# Substitutions in a minibinder against a Flavobacterium protein

The target is a DUF4468 domain-containing protein from Flavobacterium.

Target sequence: MLPKINLMKNLFLILFALFTAYCNAQKISEDHIDEFTKNHVKRTDWEGLTFEMKAVTSYRFSKIDNQYFIQLKIMLGDVYFSINENDELMLKLINEEIVTLKNIKYTTTCVGCGSTGFNGSQSQGINVSYNISNEQYQLLTQNTISKIRIYTSKNYIDLEIKKKKADILQKALKLLE

Starting binder: SSLREQVYELVEYADERSMRLAARLLRKVAEDVREDPRLQRQVLKAADFIERHPEDMAAKLALVEIIVSLIRYIRRNGQ

Structure prediction before any mutation:
């Protein structure tokens, strides 16, 4: 009886500690003039988008002067592929419209490349960036996404986006206004 | 959403401090589950791994799995 009560209490304390870290979400992490390029750079914090054993996806938005970008970091299993310049990221909106973004730079999978952590993962991952036009920015701030498709050199990867994560993403993008 | 998915949502934002605290609390949890030596070993192994690698995604995944195991243990024995 007492061990069961203590077990529940100690587990609750773990969950409470995790919840307090959870409440720290979502802010602008950079807002400055780059000393070398003179561009105004504005970026959000990294945020989780999907968190499954097979694929863990994180994103960050950037505004550099008047151009918007989304950067994805994707932790993968034992898979190897590239994403070519102009390969697509399709965002399915809740209103059924499709927003298609283009990769800005050729990139390949590498160990640890999909992690936002200090020590990095030992898993294969990929770090890829896509352009967001001003028109696409408006659509994405007005509508949440429900699904994404990532085209790669081998296949495409479909990920369902939970409503809570979609709402967080929309809020993060709005921070760049 | 599944139990595992709900626990993932809490763990994904954990920082080094939260992970180290979780590891310390898992060692207390290990005392509370001593009647199940297999589970106790799993809890202690998770605590050790998290303590050594508090910022690693692998530690976050280990924490998710051990929390899920503990909740299922409580449901089975707590009614």
């Amino acid at each position: 009886m007492l061990p069961k009560i203590n077990l529940m209490k100690n587990l609750f304390l773990i969950l409470f500690a995790l919840f307090t870290a959870y409440c720290n979400a979502q802010k602008i992490s950079e807002d400055h003039i780059d000393e070398f390029t003179k561009n105004h750079v504005k970026r959000t914090d990294w945020e989780g988008l999907t968190f499954e054993m097979k694929a863990v996806t994180s994103y960050r938005f950037s505004k550099i002067d008047n151009q918007y970008f989304i950067q994805l970091k994707i932790m993968l299993g034992d898979v190897y592929f590239s994403i070519n310049e102009n390969d697509e990221l399709m965002l399915k909106l809740i209103n059924e419209e499709i927003v298609t973004l283009k990769n800005i730079k050729y990139t390949t999978t590498c160990v640890g490349c999909g992690s936002t952590g200090f020590n990095g993962s030992q898993s294969q991952g990929i770090n890829v960036s896509y352009n967001i036009s001003n028109e696409q920015y408006q659509l994405l701030t007005q509508n949440t996404i429900s699904k994404i498709r990532i085209y790669t050199s081998k296949n495409y990867i479909d990920l369902e986006i939970k409503k809570k994560k979609a709402d967080i993403l929309q809020k993060a993008l709005k921070l760049l206004e | 959403s599944s139990l595992r998915e709900q626990v993932y949502e809490l763990v994904e934002y954990a920082d080094e401090r939260s992970m180290r605290l979780a590891a310390r609390l898992l060692r207390k949890v290990a005392e509370d589950v001593r009647e199940d030596p297999r589970l106790q070993r799993q809890v202690l192994k998770a605590a050790d791994f998290i303590e050594r690698h508090p910022e690693d995604m692998a530690a976050k995944l280990a924490l998710v799995e051990i929390i899920v195991s503990l909740i299922r243990y409580i449901r089975r024995n707590g009614q």

The structures and outcomes below are a model's predictions, plausible but untested by experiment.

## Trial 1

Problem: The starting binder has no reliable placement on the target, so the contacts of its Glu12, in helix 1, are unknown. What does E12D do?

Solution: It is predicted to boost binding and becomes the baseline, the design that subsequent substitutions build on. Asp12 rests against target Phe51 and forms a salt bridge with target Lys165. The shorter side chain may position its charge better.

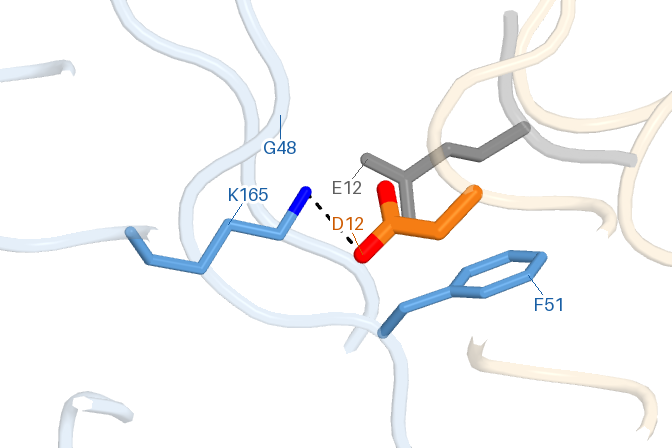
E12D, with the old side chain gray, the new one orange, and target Gly48, Phe51 and Lys165 blue. The close-ups each come from a single predicted structure, whose polar contacts are dashed; some don't hold up in repeat predictions, and the text doesn't count them.

## Trial 2

Problem: Binder Ala22 (helix 2) grazes target Ile14, while binder Met57 (helix 4) lies against target Phe51 and Val56. How does A22G + M57Q fare?

Solution: The modelled interaction gets much stronger, and both substitutions are kept. Gln57 retains methionine's partners, adds target Gly48, and hydrogen-bonds to target Ser58 and the backbone of Thr50 and Thr57. Gly22 still only grazes Ile14. An amide satisfying polar groups on the target's strands is the likelier cause, though neither substitution is tested alone.

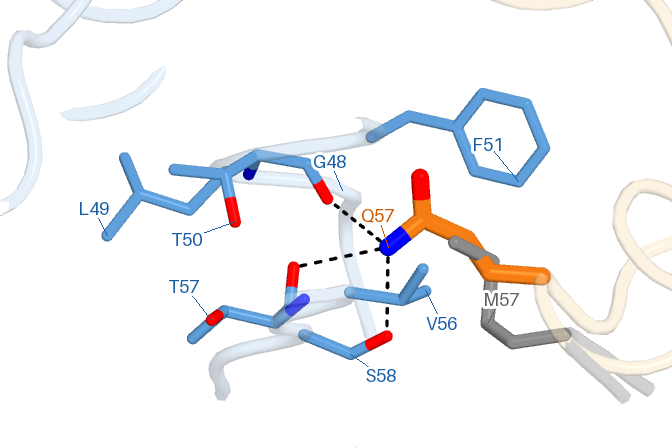
M57Q with target Thr50, Phe51, Val56, Thr57 and Ser58.

## Trial 3

Problem: Binder Tyr13, in helix 1, leans on target Lys164 and Lys165. What follows from Y13Q?

Solution: The variant scores far below the baseline and is dropped. Gln13 only brushes target Leu18, Phe19 and Tyr22, and binder loop residues His53 and Asp56 lose packing with target Gly117 and Ser115. Losing either the ring's lysine contacts or the loop contacts could contribute.

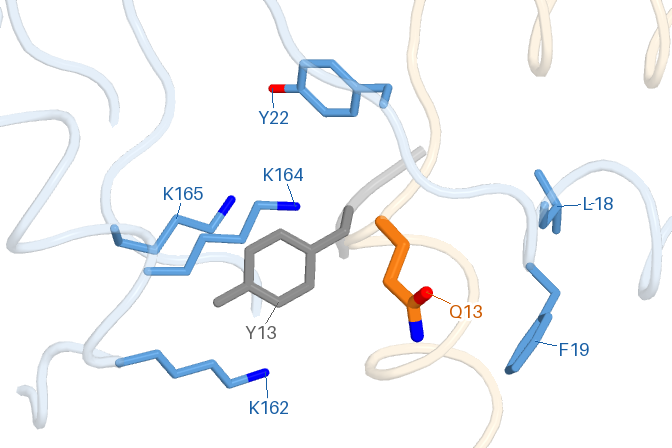
Y13Q with target Leu18, Phe19, Tyr22, Lys164 and Lys165.

## Trial 4

Problem: Binder Tyr8 (helix 1) covers target Phe51, Glu52 and Met53, and binder Leu25 (helix 2) meets target Leu13 and Ile14. What happens with Y8W + L25T?

Solution: The pair is predicted to diminish binding sharply, so the baseline stays. The binder can no longer be placed reliably. Tryptophan may crowd the target's surface, or small, polar threonine may cover its hydrophobic helix poorly.

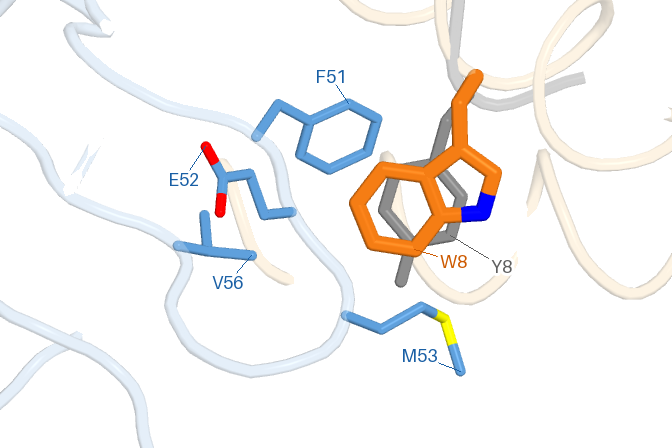
Y8W with target Phe51, Glu52, Met53 and Val56.

## Trial 5

Problem: Binder Lys28 (helix 2) skims target Asn10, and His53 in the binder's loop sits against target Gly117 and Phe118. How does K28Q + H53L compare?

Solution: The modelled interaction gets much weaker, and neither is kept. With no dependable bound arrangement, contacts cannot say whether the lost charge or the lost polar ring matters more.

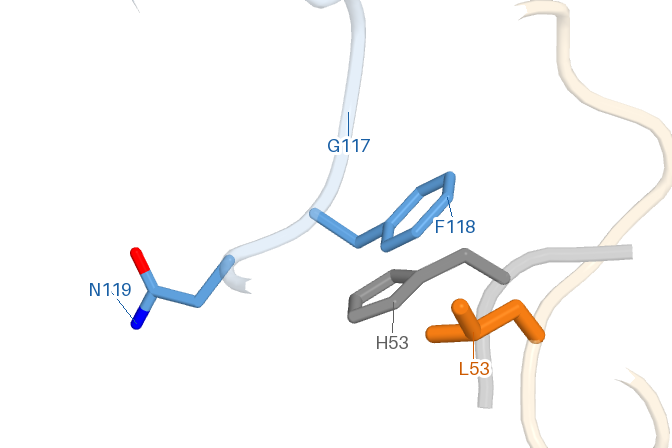
H53L with target Gly117, Phe118 and Asn119.

## Trial 6

Problem: Binder Phe49 (helix 3) contacts target Ser121, and binder Leu63 (helix 4) contacts target Leu18. What does F49L + L63Q do?

Solution: It scores far below the baseline and is set aside. Leu49 finds no lasting partner, and Gln63 only skims target Ile14 and Leu18. The binder shifts, gaining hydrogen bonds to the target's backbone but losing helix 1 contacts with target Glu52 and Met53. A polar amide probably suits the hydrophobic patch poorly, although removing the ring may also matter.

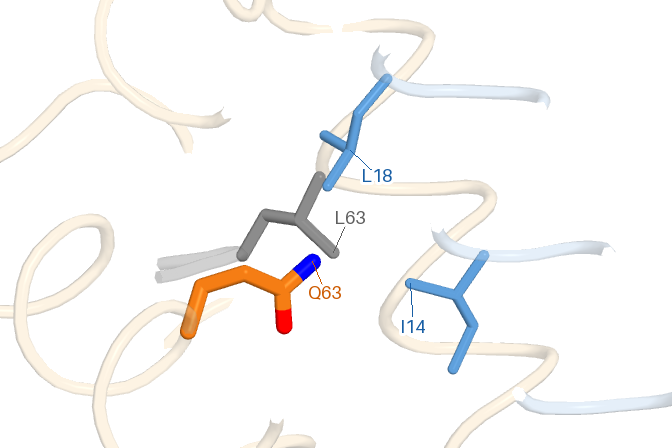
L63Q with target Ile14 and Leu18.

## Trial 7

Problem: Binder Phe49 rests on target Ser121, and binder Ala58 (helix 4) on target Met75. What is the effect of F49H + A58D?

Solution: The pair is predicted to diminish binding and is discarded. Asp58 keeps Met75 and hydrogen-bonds to target Ser115 and the Gly117 backbone, but His49 makes no consistent contact. Binder His53 and Asp56 lose contacts with target Ser115 through Gly117, suggesting that Asp58 competes with them for this loop.

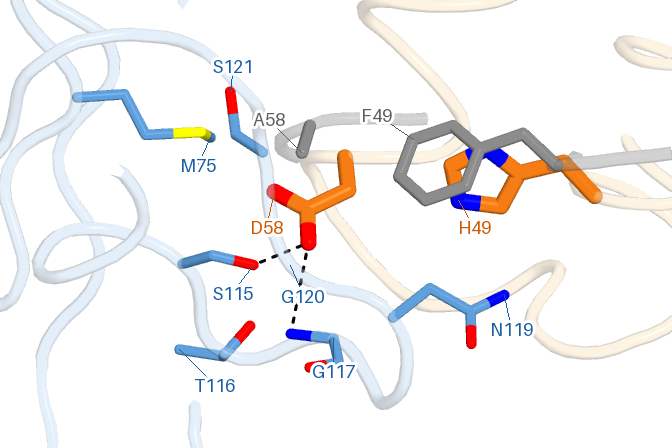
F49H + A58D with target Met75, Ser115, Gly117 and Ser121.

## Trial 8

Problem: In the binder's helix 2, Leu21 lies against target Ala17 and Gly22 scarcely reaches target Ile14. How does L21I + G22V fare?

Solution: It scores above the baseline and replaces it. Val22 nestles against target Ile14 and Leu18, while Ile21 only brushes Ala17. Elsewhere, binder Ala58 gains target Ser115, and binder Asn77 loses a hydrogen bond to target Lys4. Valine plausibly fills a hydrophobic gap, but its contribution is not isolated.

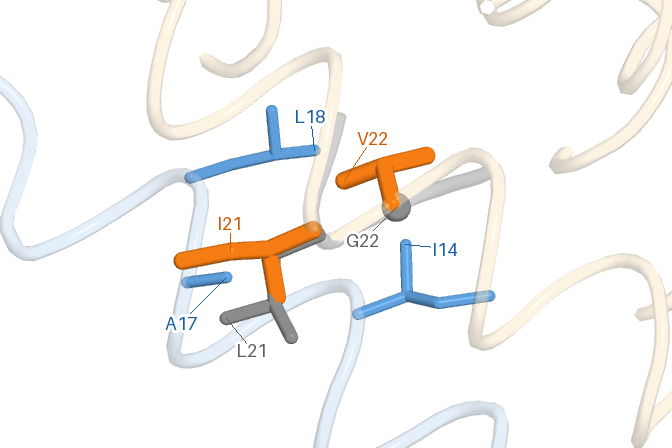
L21I + G22V with target Ile14, Ala17 and Leu18.

## Trial 9

Problem: In this baseline, binder Tyr13 leans only on target Lys164. What does Y13Q do here?

Solution: Predicted binding is essentially unchanged, and Tyr13 stays. Gln13 lightly touches target Leu18, Phe19 and Ala21, and binder Asp15 also reaches Ala21. Unlike in trial 3, the binder's loop contacts survive and there is no Lys165 contact at this position to lose, which may explain the tolerance.

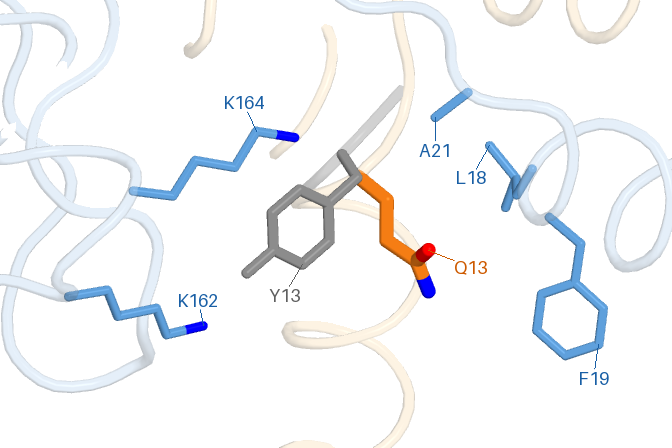
Y13Q with target Leu18, Phe19, Ala21 and Lys164.

## Trial 10

Problem: Binder Leu10, in helix 1, meets target Leu15 and Leu18. What comes of L10I?

Solution: It scores about level with the baseline and is not adopted. Ile10 meets the same leucines, so either hydrophobic shape seems adequate. Binder Lys60 comes near the like charge of target Lys165, with no evident net cost.

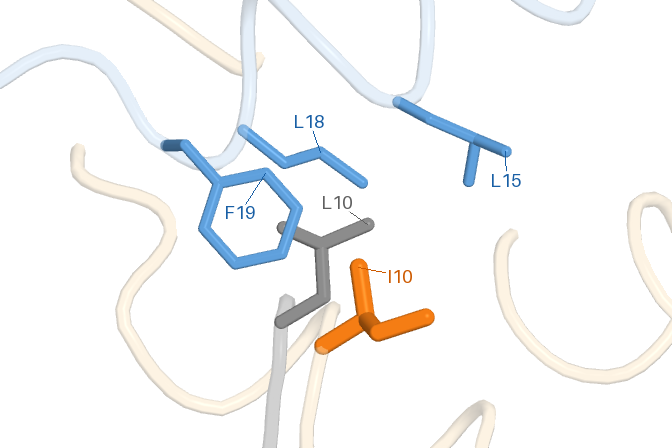
L10I with target Leu15, Leu18 and Phe19.

## Trial 11

Problem: Binder Tyr13 contacts target Lys164, and binder Lys28 grazes target Asn10. What happens with Y13Q + K28E?

Solution: The modelled interaction gets weaker, and the baseline stands. Both new residues make only glancing contacts. Binder Phe49 and His53 lose packing with target Gly120, Ser121 and Gly117, and binder Lys60 again nears target Lys165. Since Y13Q alone is neutral on this baseline, the charge reversal is implicated, by itself or in combination.

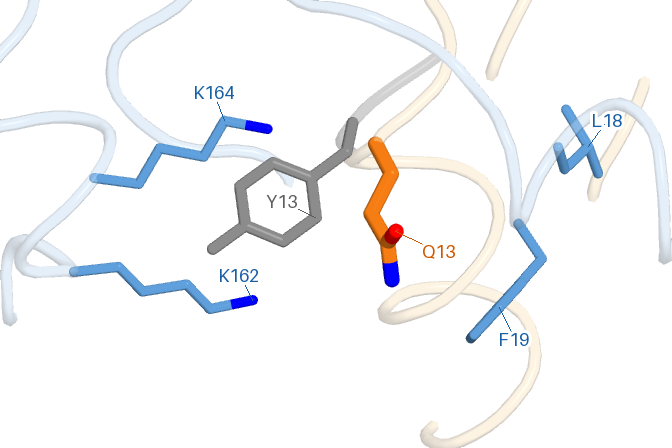
Y13Q with target Leu18, Phe19, Lys162 and Lys164.

## Trial 12

Problem: In the binder's loop, His53 contacts target Gly117 and Phe118, while Asp56 hydrogen-bonds to target Ser115, Thr116 and Gly117. How does H53N + D56H compare?

Solution: It is predicted to diminish binding greatly and is dropped. Asn53 just brushes target Asn119. His56 reaches target Met75 and bonds to Ser115 and Ser121, but not to Thr116 or Gly117. Binder Asp12 also loses a salt bridge to target Lys162. Histidine probably cannot reproduce the compact carboxylate's bonding network, though Asn53 may share responsibility.

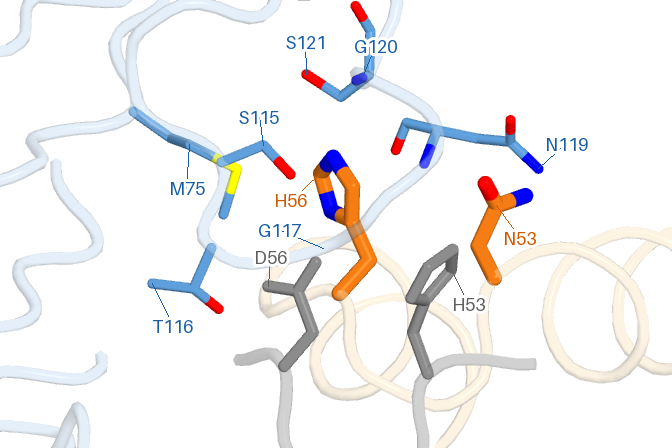
H53N + D56H with target Met75, Ser115, Thr116, Gly117, Asn119 and Ser121.

## Trial 13

Problem: Binder Ile74, in helix 4, sits against target Leu7 and Met8. What does I74M do?

Solution: The modelled interaction holds about steady, and Ile74 remains. Met74 keeps both partners, though binder Ala58 loses target Ser115. This patch appears to accept either hydrophobic side chain.

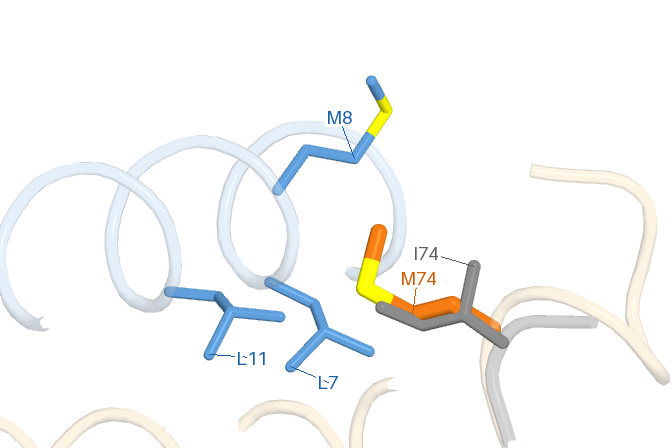
I74M with target Leu7, Met8 and Leu11.

## Trial 14

Problem: Binder Tyr13 touches target Lys164, and binder Phe49 covers target Gly120 and Ser121. What follows from Y13D + F49H?

Solution: The pair roughly ties with the baseline and is not kept. Asp13 skims target Thr20, Lys164 and Lys165, His49 has no stable partner, and the binder's loop loses some contacts. Attraction to the lysines, or a restored hydrogen bond between binder Asn77 and target Lys4, may compensate.

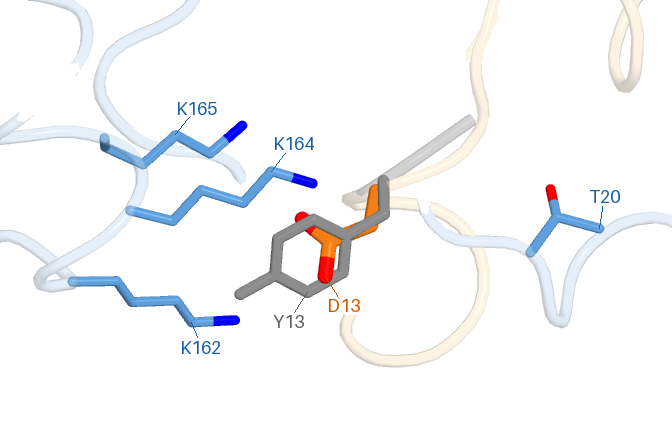
Y13D with target Thr20, Lys162, Lys164 and Lys165.

## Trial 15

Problem: Binder His53 lies against target Gly117 and Phe118. How does H53Q fare?

Solution: Predicted binding hardly changes, so His53 stays. Gln53 keeps Gly117 and hydrogen-bonds to target Asn119 and the Gly120 backbone. These bonds may merely offset the lost Phe118 contact and the approach of binder Lys60 to target Lys165.

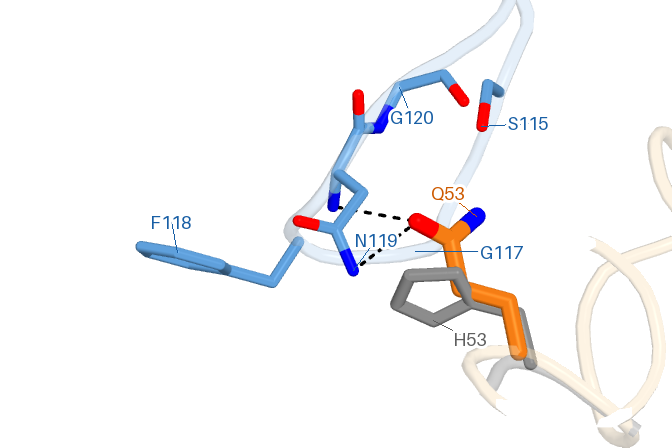
H53Q with target Gly117, Phe118, Asn119 and Gly120.

## What this target wants from a binder

The best design comes from trial 8. It carries E12D + L21I + A22V + M57Q relative to the start, scores far above it, and has a confidently predicted interface.

Final binder: SSLREQVYELVDYADERSMRIVARLLRKVAEDVREDPRLQRQVLKAADFIERHPEDQAAKLALVEIIVSLIRYIRRNGQ

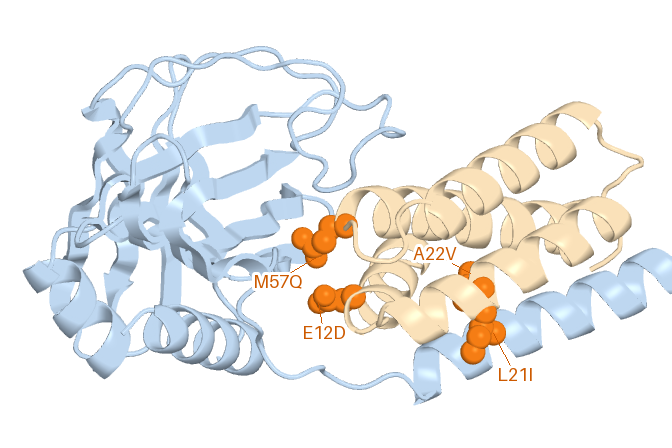
The final complex, with the target pale blue, the binder pale orange and side chains that differ from the start as orange spheres.

Along the target's helix from Leu7 to Leu18, the predictions favor hydrophobic binder residues: Leu10, Val22, Leu25, Leu63 and Ile74. Similar side chains are tolerated at positions 10 and 74, whereas both pairs that make position 25 or 63 polar score far lower.

Around target Phe51, they favor packing from binder Tyr8, Val11, Leu61 and Val64, with Gln57 hydrogen-bonding to the target's strands and the short, acidic Asp12 pairing with target Lys162 and Lys165.

At the target's loop from Ser115 to Ser121, they favor a small hydrogen-bond acceptor, binder Asp56, with histidine or glutamine at binder position 53. Changes at binder positions 13 and 49 give results that depend on the rest of the sequence.

The predictions argue against Y8W, K28E, K28Q, H53L, H53N, D56H and A58D, although each is tested only as part of a pair.